Researcher: What surface does this nanobody cover on its target, a DUF3908 family protein from an unclassified Paenibacillus?

The target sequence is MHNYKEFKKNFSQPVFGQYWKMFSAIQNNINDDEVRAFYPKNFFNDSKEKEFYALTDKNIFLFKESDAVVTISYFKEVRVEKLQLTRPYNRSEELQLEIKLCSGDKFIFDSMKDSNDDWAYHYVEYIEEIYKLLK

The starting nanobody is QVQLVESGGGLVQAGGSLRLSCAASGFTFSGNLNYWYRQAPGKEREWVAAILFGESDTRYADSVKGRFTISRDNAKNTVYLQMNSLKPEDTAVYYCNVLKPRRGFFFEDYWGQGTQVTVSA

This is the structural model for those sequences.
Amino acid sequence: MHNYKEFKKNFSQPVFGQYWKMFSAIQNNINDDEVRAFYPKNFFNDSKEKEFYALTDKNIFLFKESDAVVTISYFKEVRVEKLQLTRPYNRSEELQLEIKLCSGDKFIFDSMKDSNDDWAYHYVEYIEEIYKLLK
Amino acid sequence: QVQLVESGGGLVQAGGSLRLSCAASGFTFSGNLNYWYRQAPGKEREWVAAILFGESDTRYADSVKGRFTISRDNAKNTVYLQMNSLKPEDTAVYYCNVLKPRRGFFFEDYWGQGTQVTVSA
């Protein structure tokens, strides 16, 4: 599952209770079936704050957890100005996507920086799904 | 091939301590989710402790908080469960469990054979 339903299934168990507020925030804003691409930035990196991106057909939602706060940023009816993929020739686990919206908002997804060595390959797939959705 | 071998179980009096070890071969613990479960006779298997993405990212079931400590030694490729202030209700077979990430958000699930812990009154 390169999608939100499988992520939610695996990471909503009691051992992950600290993320229940994040999942509740997502559920209050988006039906599970509306999520076309999902990107849990930094989820597998214990030194960084978690940022969950949920992309629908026209919108981008960003859910940030910092201390005792969940911040929801809603980018409505986005228009993409530029998509830039960067893929090193000999590193199949490395992929960077820069998204520039006409609004001026910018997002950078980086399989290595946003994950860890063991998950970077999977983050390539998540980035490719975002690119496919937005191009 | 991934193999998990638990050790350190045994018979101990209430109030005593034991340290369980889980040694892995065929993979490293980095990037995987590591759990201890236990199963008492006639009961369902229950989660006890987890060490997640970092060495300080630990979780405990309410019944063991303050008494049990999970840790990981990446150099020895071993996960530990330090069990203090043991009670008769802690008597169970203790299982090491590893979830190894696969494509997407799927996980491959590995279990050890278990080690018996018996706490006498």
């Amino acid at each position: 599952m390169h999608n939100y339903k499988e992520f939610k299934k695996n990471f909503s168990q009691p051992v992950f209770g600290q993320y229940w507020k994040m999942f509740s925030a997502i559920q209050n804003n988006i039906n599970d079936d509306e999520v076309r691409a999902f990107y849990p930035k930094n989820f597998f990196n214990d030194s960084k704050e978690k940022e969950f991106y949920a992309l629908t057909d026209k919108n981008i939602f960003l859910f940030k957890e910092s201390d005792a706060v969940v911040t929801i940023s809603y980018f409505k009816e986005v228009r993409v100005e530029k998509l830039q993929l960067t893929r090193p020739y000999n590193r199949s686990e490395e992929l960077q996507l820069e998204i520039k919206l006409c609004s001026g908002d910018k997002f950078i997804f980086d399989s290595m920086k946003d994950s860890n060595d063991d998950w970077a390959y999977h983050y390539v797939e998540y980035i490719e799904e975002i690119y496919k959705l937005l191009k | 091939q991934v193999q998990l071998v638990e050790s350190g179980g045994g018979l101990v009096q209430a109030g005593g301590s034991l340290r369980l070890s889980c040694a892995a071969s065929g993979f490293t613990f980095s990037g995987n989710l590591n759990y201890w479960y236990r199963q008492a006779p006639g009961k369902e298997r229950e989660w006890v402790a987890a060490i997640l993405f970092g060495e300080s990212d630990t979780r405990y079931a309410d019944s063991v908080k303050g008494r049990f400590t999970i840790s990981r030694d990446n150099a020895k490729n071993t996960v530990y469960l330090q069990m203090n202030s043991l009670k008769p209700e802690d008597t169970a077979v203790y299982y090491c469990n590893v979830l190894k990430p696969r494509r997407g958000f799927f996980f491959e699930d590995y279990w050890g054979q278990g080690t018996q812990v018996t706490v006498s009154a």

Modeller: It covers a largely helical patch, where target aromatics F7, F11, F16, W119 and Y126 lie alongside acidic E6, D118 and E125. Numbering is sequential along each chain, with no antibody scheme. Every structure here, and every gain, loss or lack of change, is computed rather than measured.

Researcher: With the starting design as the baseline, what do D57N, P101R and F106T do?

Modeller: Binder D57 in CDR2 has no steady contact, while in CDR3, P101 rests on target W119 and F106 on target E6. Predicted affinity decreases. The candidate has no reliable pose, so contacts cannot explain why.

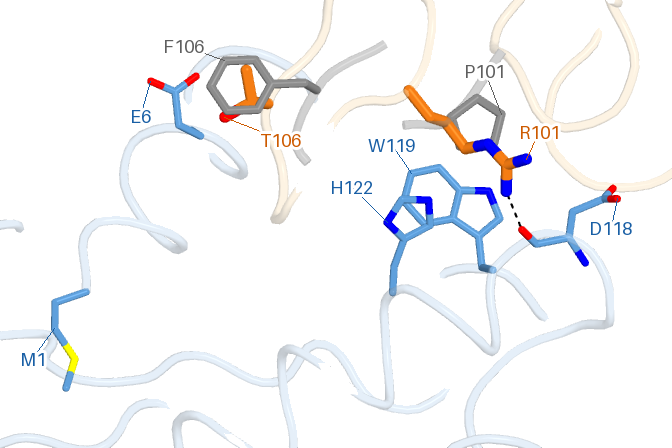
P101R and F106T near target E6, W119 and H122, with old side chains gray, new ones orange and target residues blue. Dashes in these pictures mark polar contacts in a single prediction; the text follows the consensus of the predictions, so the two can differ.

Researcher: What about S30N, G104F and F105Y?

Modeller: S30 in CDR1 grazes target D118, and G104 in CDR3 grazes target M1, E125 and Y126. Binder F105 nestles among target E6, F7, F38, P40, W119 and Y126, its backbone hydrogen-bonded to N10. Predicted affinity is lower. The pose is uncertain, though added bulk may crowd this loop.

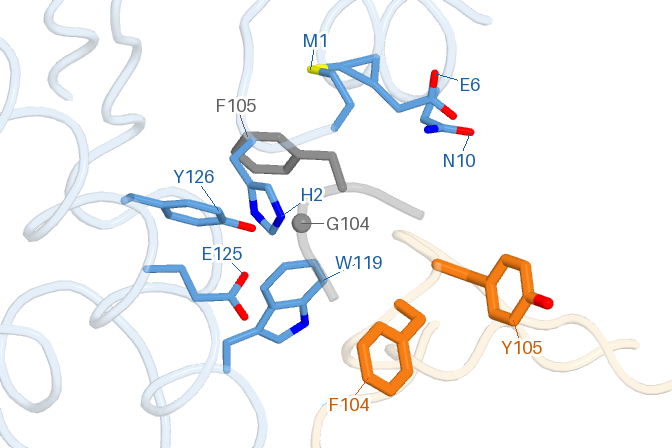
F105Y and G104F, overlaid on the baseline pose near target E6, N10 and Y126.

Researcher: And R103N with F106Y?

Modeller: In CDR3, R103 forms a salt bridge with target E125, and F106 lies against target E6. The pair is computed to be unfavorable. No dependable pose emerges, but losing a positive charge beside an acid could contribute.

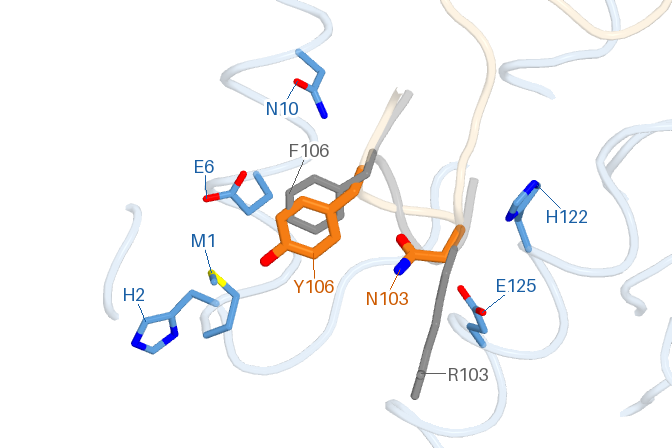
F106Y and R103N near target E6, N10 and E125.

Researcher: How do F53G and P101R fare?

Modeller: F53 in CDR2 contacts target F43 and F44, and P101 contacts target W119. Predicted affinity increases, making this the baseline. Binder R101 packs against and hydrogen-bonds to target H122 and forms a salt bridge with E125, while G53 skims target N116 and D118. Binder S30 and G31 gain hydrogen bonds to target D118 and H122 respectively, although R59 loses its bond to target V15, and R103 its packing against target E125. Removing the ring may let the loops resettle while arginine reaches the acid.

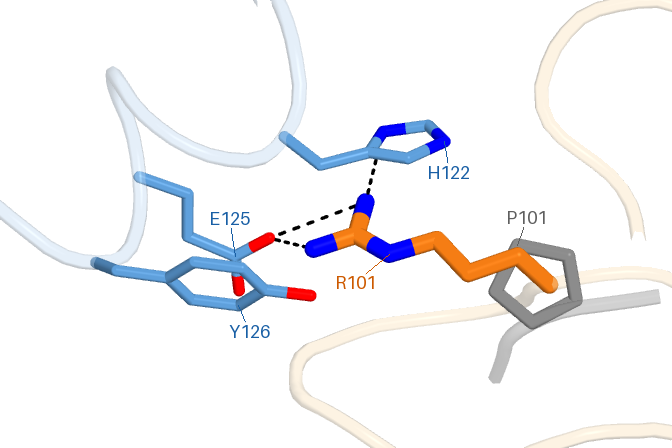
P101R near target H122, E125 and Y126, with the old binder overlaid on the new pose.

Researcher: What follows from G104N and F106N?

Modeller: The backbone of binder G104 now hydrogen-bonds to target E125 and Y126, and F106 touches target M1 and E6. Predicted affinity is far lower, with no trustworthy pose. Glycine may allow a close backbone approach that a side chain obstructs.

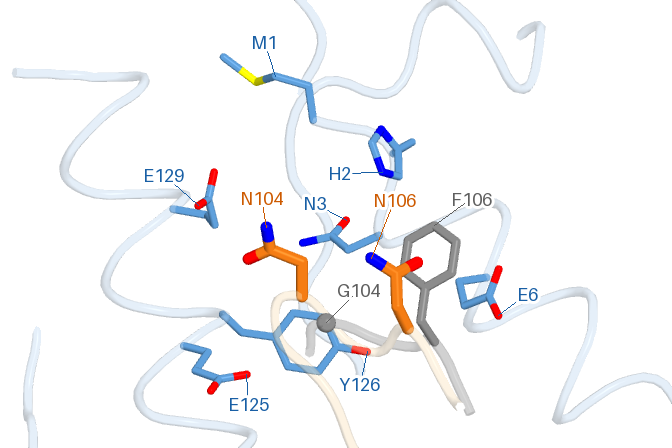
G104N and F106N near target E6, E125 and Y126.

Researcher: Suppose the substitutions are G104R and F105I.

Modeller: G104 makes those same backbone bonds, and F105 sits among target N3, E6, F7, F38, P40 and Y126. This is computed to be strongly unfavorable. The geometry is unresolved, but isoleucine may fill the ring's space poorly, and glycine's flexibility is gone.

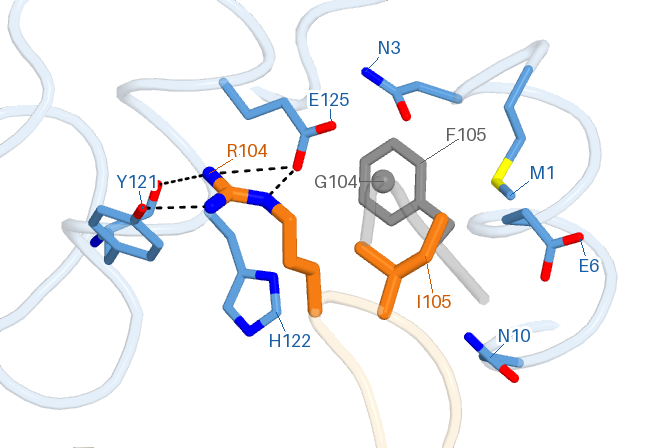
F105I and G104R near target E6, N10 and E125.

Researcher: What about G31M with R59N?

Modeller: G31 in CDR1 bonds through its backbone to target H122, and R59 in CDR2 leans on target V15. Predicted affinity decreases sharply. Without a credible pose, crowding by methionine and the shorter reach of asparagine are only possibilities.

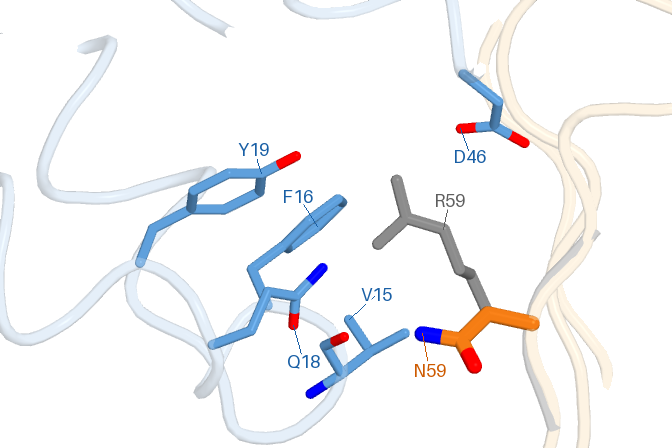
R59N, superimposed on the baseline pose near target V15, F16 and D46.

Researcher: And G54Y with F106S?

Modeller: G54 in CDR2 brushes target N116 and D118, while F106 meets target M1 and E6. Predicted affinity is much lower. The binder's placement is uncertain, but a tyrosine may not fit where glycine passes close to the target.

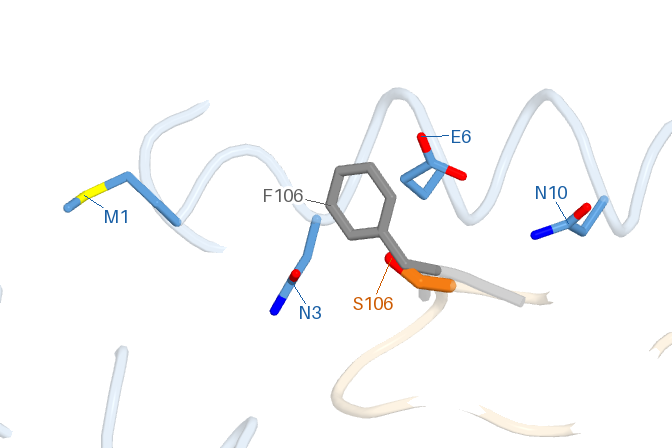
F106S near target M1, N3, E6 and N10.

Researcher: How about S30Y and G54F?

Modeller: Binder S30 hydrogen-bonds to target D118, which G54 also approaches. The pair is computed to be highly unfavorable and lacks a reliable pose. Both candidates with a ring at binder position 54 fare badly, suggesting limited room, though neither changes it alone.

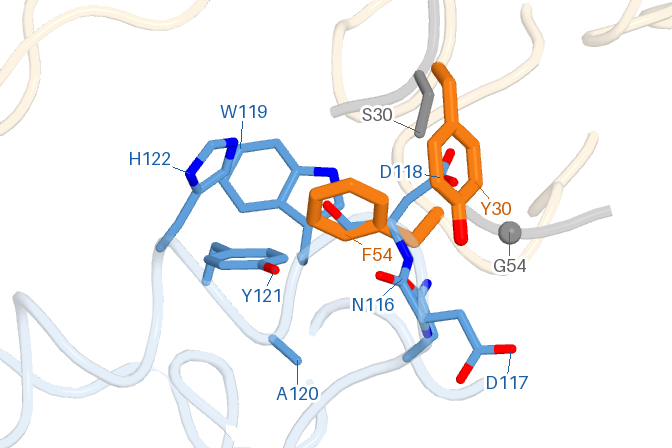
G54F and S30Y, overlaid on the baseline pose near target N116, D118 and W119.

Researcher: What do L99Y and F105Y do?

Modeller: L99 in CDR3 lightly touches target N10, and F105 occupies its site beside target F7, P40 and Y126. Predicted affinity decreases greatly. No pose is convincing, but tyrosine's hydroxyl may be costly to bury at 105, and the extra bulk at 99 could also matter.

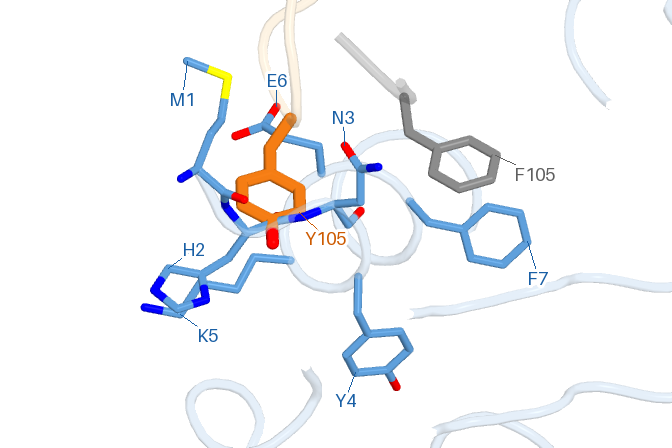
F105Y, superimposed on the baseline pose near target N3, E6 and F7.

Researcher: Consider G53F, L99G and F106T together.

Modeller: G53 skims target N116 and D118, L99 grazes target N10, and F106 contacts target M1 and E6. Predicted affinity is far lower, and the pose is unresolved. Restoring the ring at 53 may undo the loops' new arrangement.

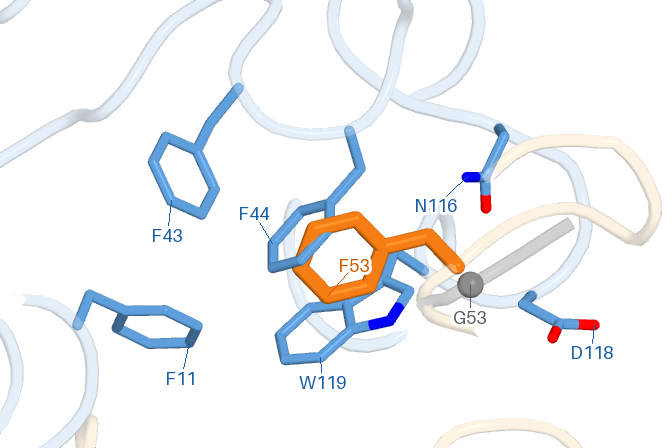
G53F, overlaid on the baseline pose near target F43, F44 and N116.

Researcher: What about D57N with F106T?

Modeller: Binder D57 now lies near target D46, a like charge, and F106 rests against target M1 and E6. Predicted affinity is higher, and this candidate becomes the baseline. N57 just reaches target F44 and D46, plausibly relieving repulsion, while T106 retains contact with target E6. Binder L33, L52 and F105 gain packing against target F16, V15 and F11 respectively, though F105 leaves target F38.

This sequence differs from the unfavorable first candidate only by F53G, which isolates a predicted benefit of that glycine in this background.

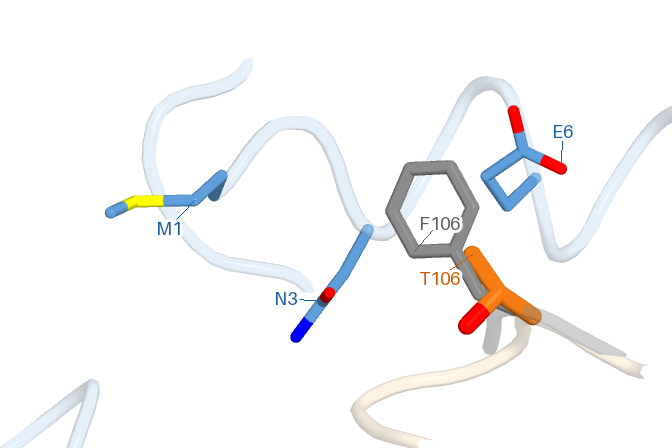
F106T near target M1, N3 and E6.

Researcher: And F29L, N34Q and L99A?

Modeller: Binder F29 and N34 in CDR1 have no steady target contact, and neither does L99 at this stage. The combination is computed to be favorable and carries forward as the baseline. The new residues make no steady contact either, so the interface does not explain the gain.

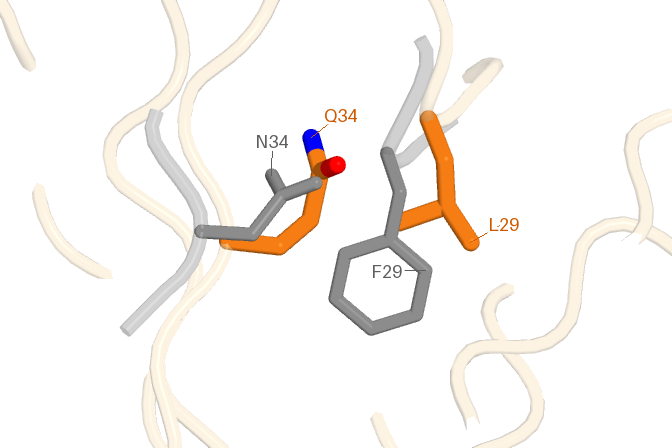
F29L and N34Q, with no target residue close enough to draw.

Researcher: What happens with N32S and G53F?

Modeller: N32 in CDR1 brushes target D118 and W119, and the G53 backbone now hydrogen-bonds to target N116. Predicted affinity decreases steeply. S32 has no steady contact, while F53 packs against target F16, F43 and F44. However, binder S30 loses its bond to target D118, and target V15 loses packing from binder L52 and a hydrogen bond from binder R59. The ring seems to gain its contacts at its neighbors' expense.

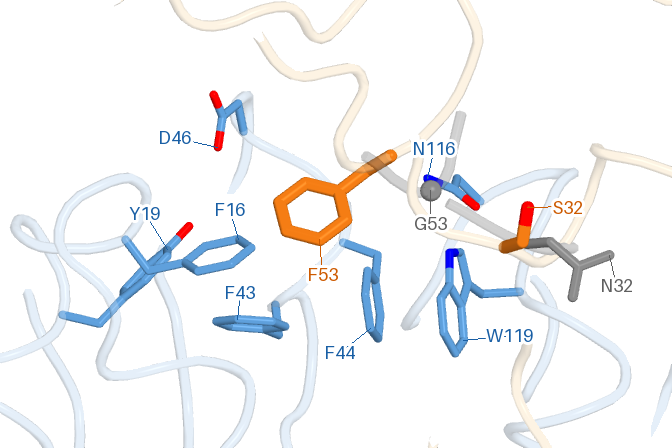
G53F and N32S near target F16, F43, F44 and W119.

Researcher: How do G53L and R103K compare?

Modeller: G53 has that bond to target N116, and R103 only grazes target E125. Predicted affinity is much lower, with no dependable pose. Lysine preserves the charge, so bulk at 53 is the likelier cause, in keeping with the phenylalanine candidates.

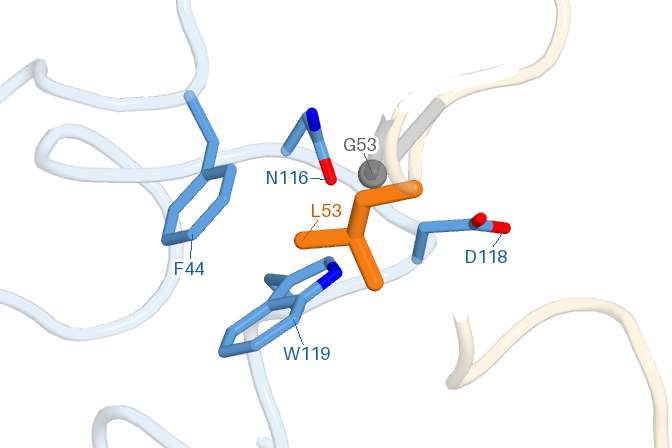
G53L, superimposed on the baseline pose near target F44, N116 and D118.

Researcher: What about L33I and T106V?

Modeller: L33 in CDR1 lies against target F16, and T106 against target E6. Predicted affinity is essentially unchanged, so the baseline stays. I33 contacts target F11 and W119 instead, and V106 keeps target E6. Hydrogen bonds to target W119 and Y19 appear as those to N116 and V15 disappear, perhaps an even trade.

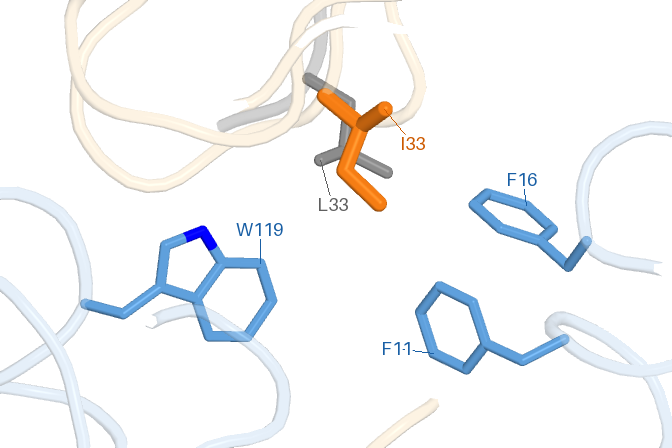
L33I near target F11, F16 and W119.

Researcher: And R59F with R103T?

Modeller: Binder R59 packs against target V15, hydrogen-bonds to its backbone and forms a salt bridge with target D46. R103 skims target E125. The pair is computed to be unfavorable. F59 contacts target F16, Q18 and Y19, and T103 hydrogen-bonds to target E125, but binder G53 and G54 lose their backbone bonds to target N116 and D118. The added packing apparently cannot replace the lost polar interactions.

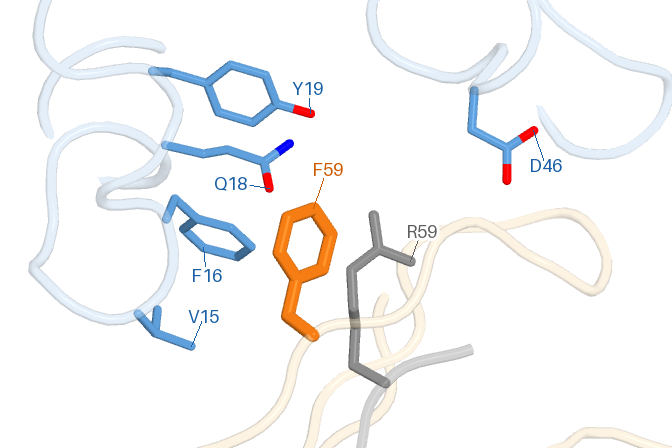
R59F near target V15, F16, Q18, Y19 and D46.

Researcher: What do R101N, F105L and F107N do?

Modeller: R101 engages target H122 and E125, F105 sits among target N3, E6, F7, F11, P40 and Y126, and F107 covers target N10, F11 and W119. Predicted affinity is far lower. No reliable pose emerges, and the cost may reflect CDR3 losing a salt bridge and two rings at once.

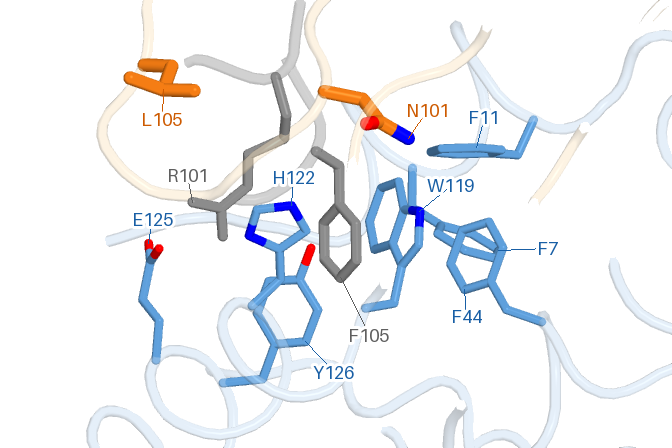
F105L and R101N, overlaid on the baseline pose near target F7, H122, E125 and Y126.

Researcher: Which design is best overall?

Modeller: It carries F29L, N34Q, F53G, D57N, L99A, P101R and F106T. Its predicted affinity is far higher than the starting design's, and its interface is modelled with moderate confidence.

Its sequence is QVQLVESGGGLVQAGGSLRLSCAASGFTLSGNLQYWYRQAPGKEREWVAAILGGESNTRYADSVKGRFTISRDNAKNTVYLQMNSLKPEDTAVYYCNVAKRRRGFTFEDYWGQGTQVTVSA

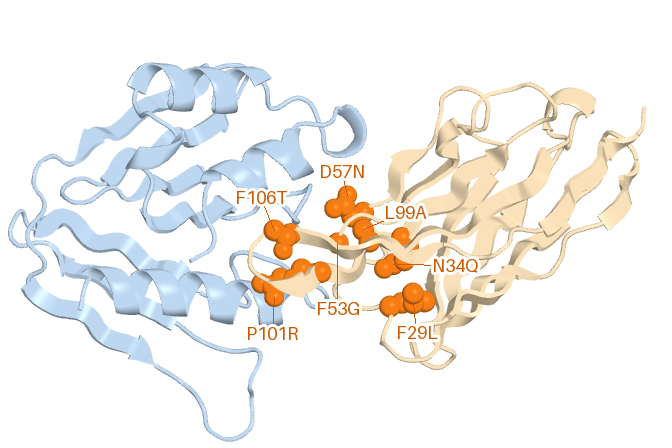
The whole final complex, with the target pale blue, the binder pale orange and side chains that differ from the start as orange spheres.

Researcher: What does this target want from a binder?

Modeller: The predictions favor phenylalanines at binder positions 105 and 107 against the target's aromatic patch, with hydrophobic L33, L52 and framework W47 covering target V15 and F16. They favor arginines at 101 and 59, long enough to pack against the surface and pair with target E125 and D46 respectively, and a neutral residue at 57. Binder position 106 accommodates threonine or valine.

They also favor small binder residues where the loops approach closely: S30 to hydrogen-bond with target D118, and glycines at 31, 53, 54 and 104, which bond through their backbones. The computed outcomes argue against adding bulk there, replacing F105, or placing an acid beside target D46. The case is clearest for glycine at 53, while the other preferences are inferred from contacts and from substitutions made together.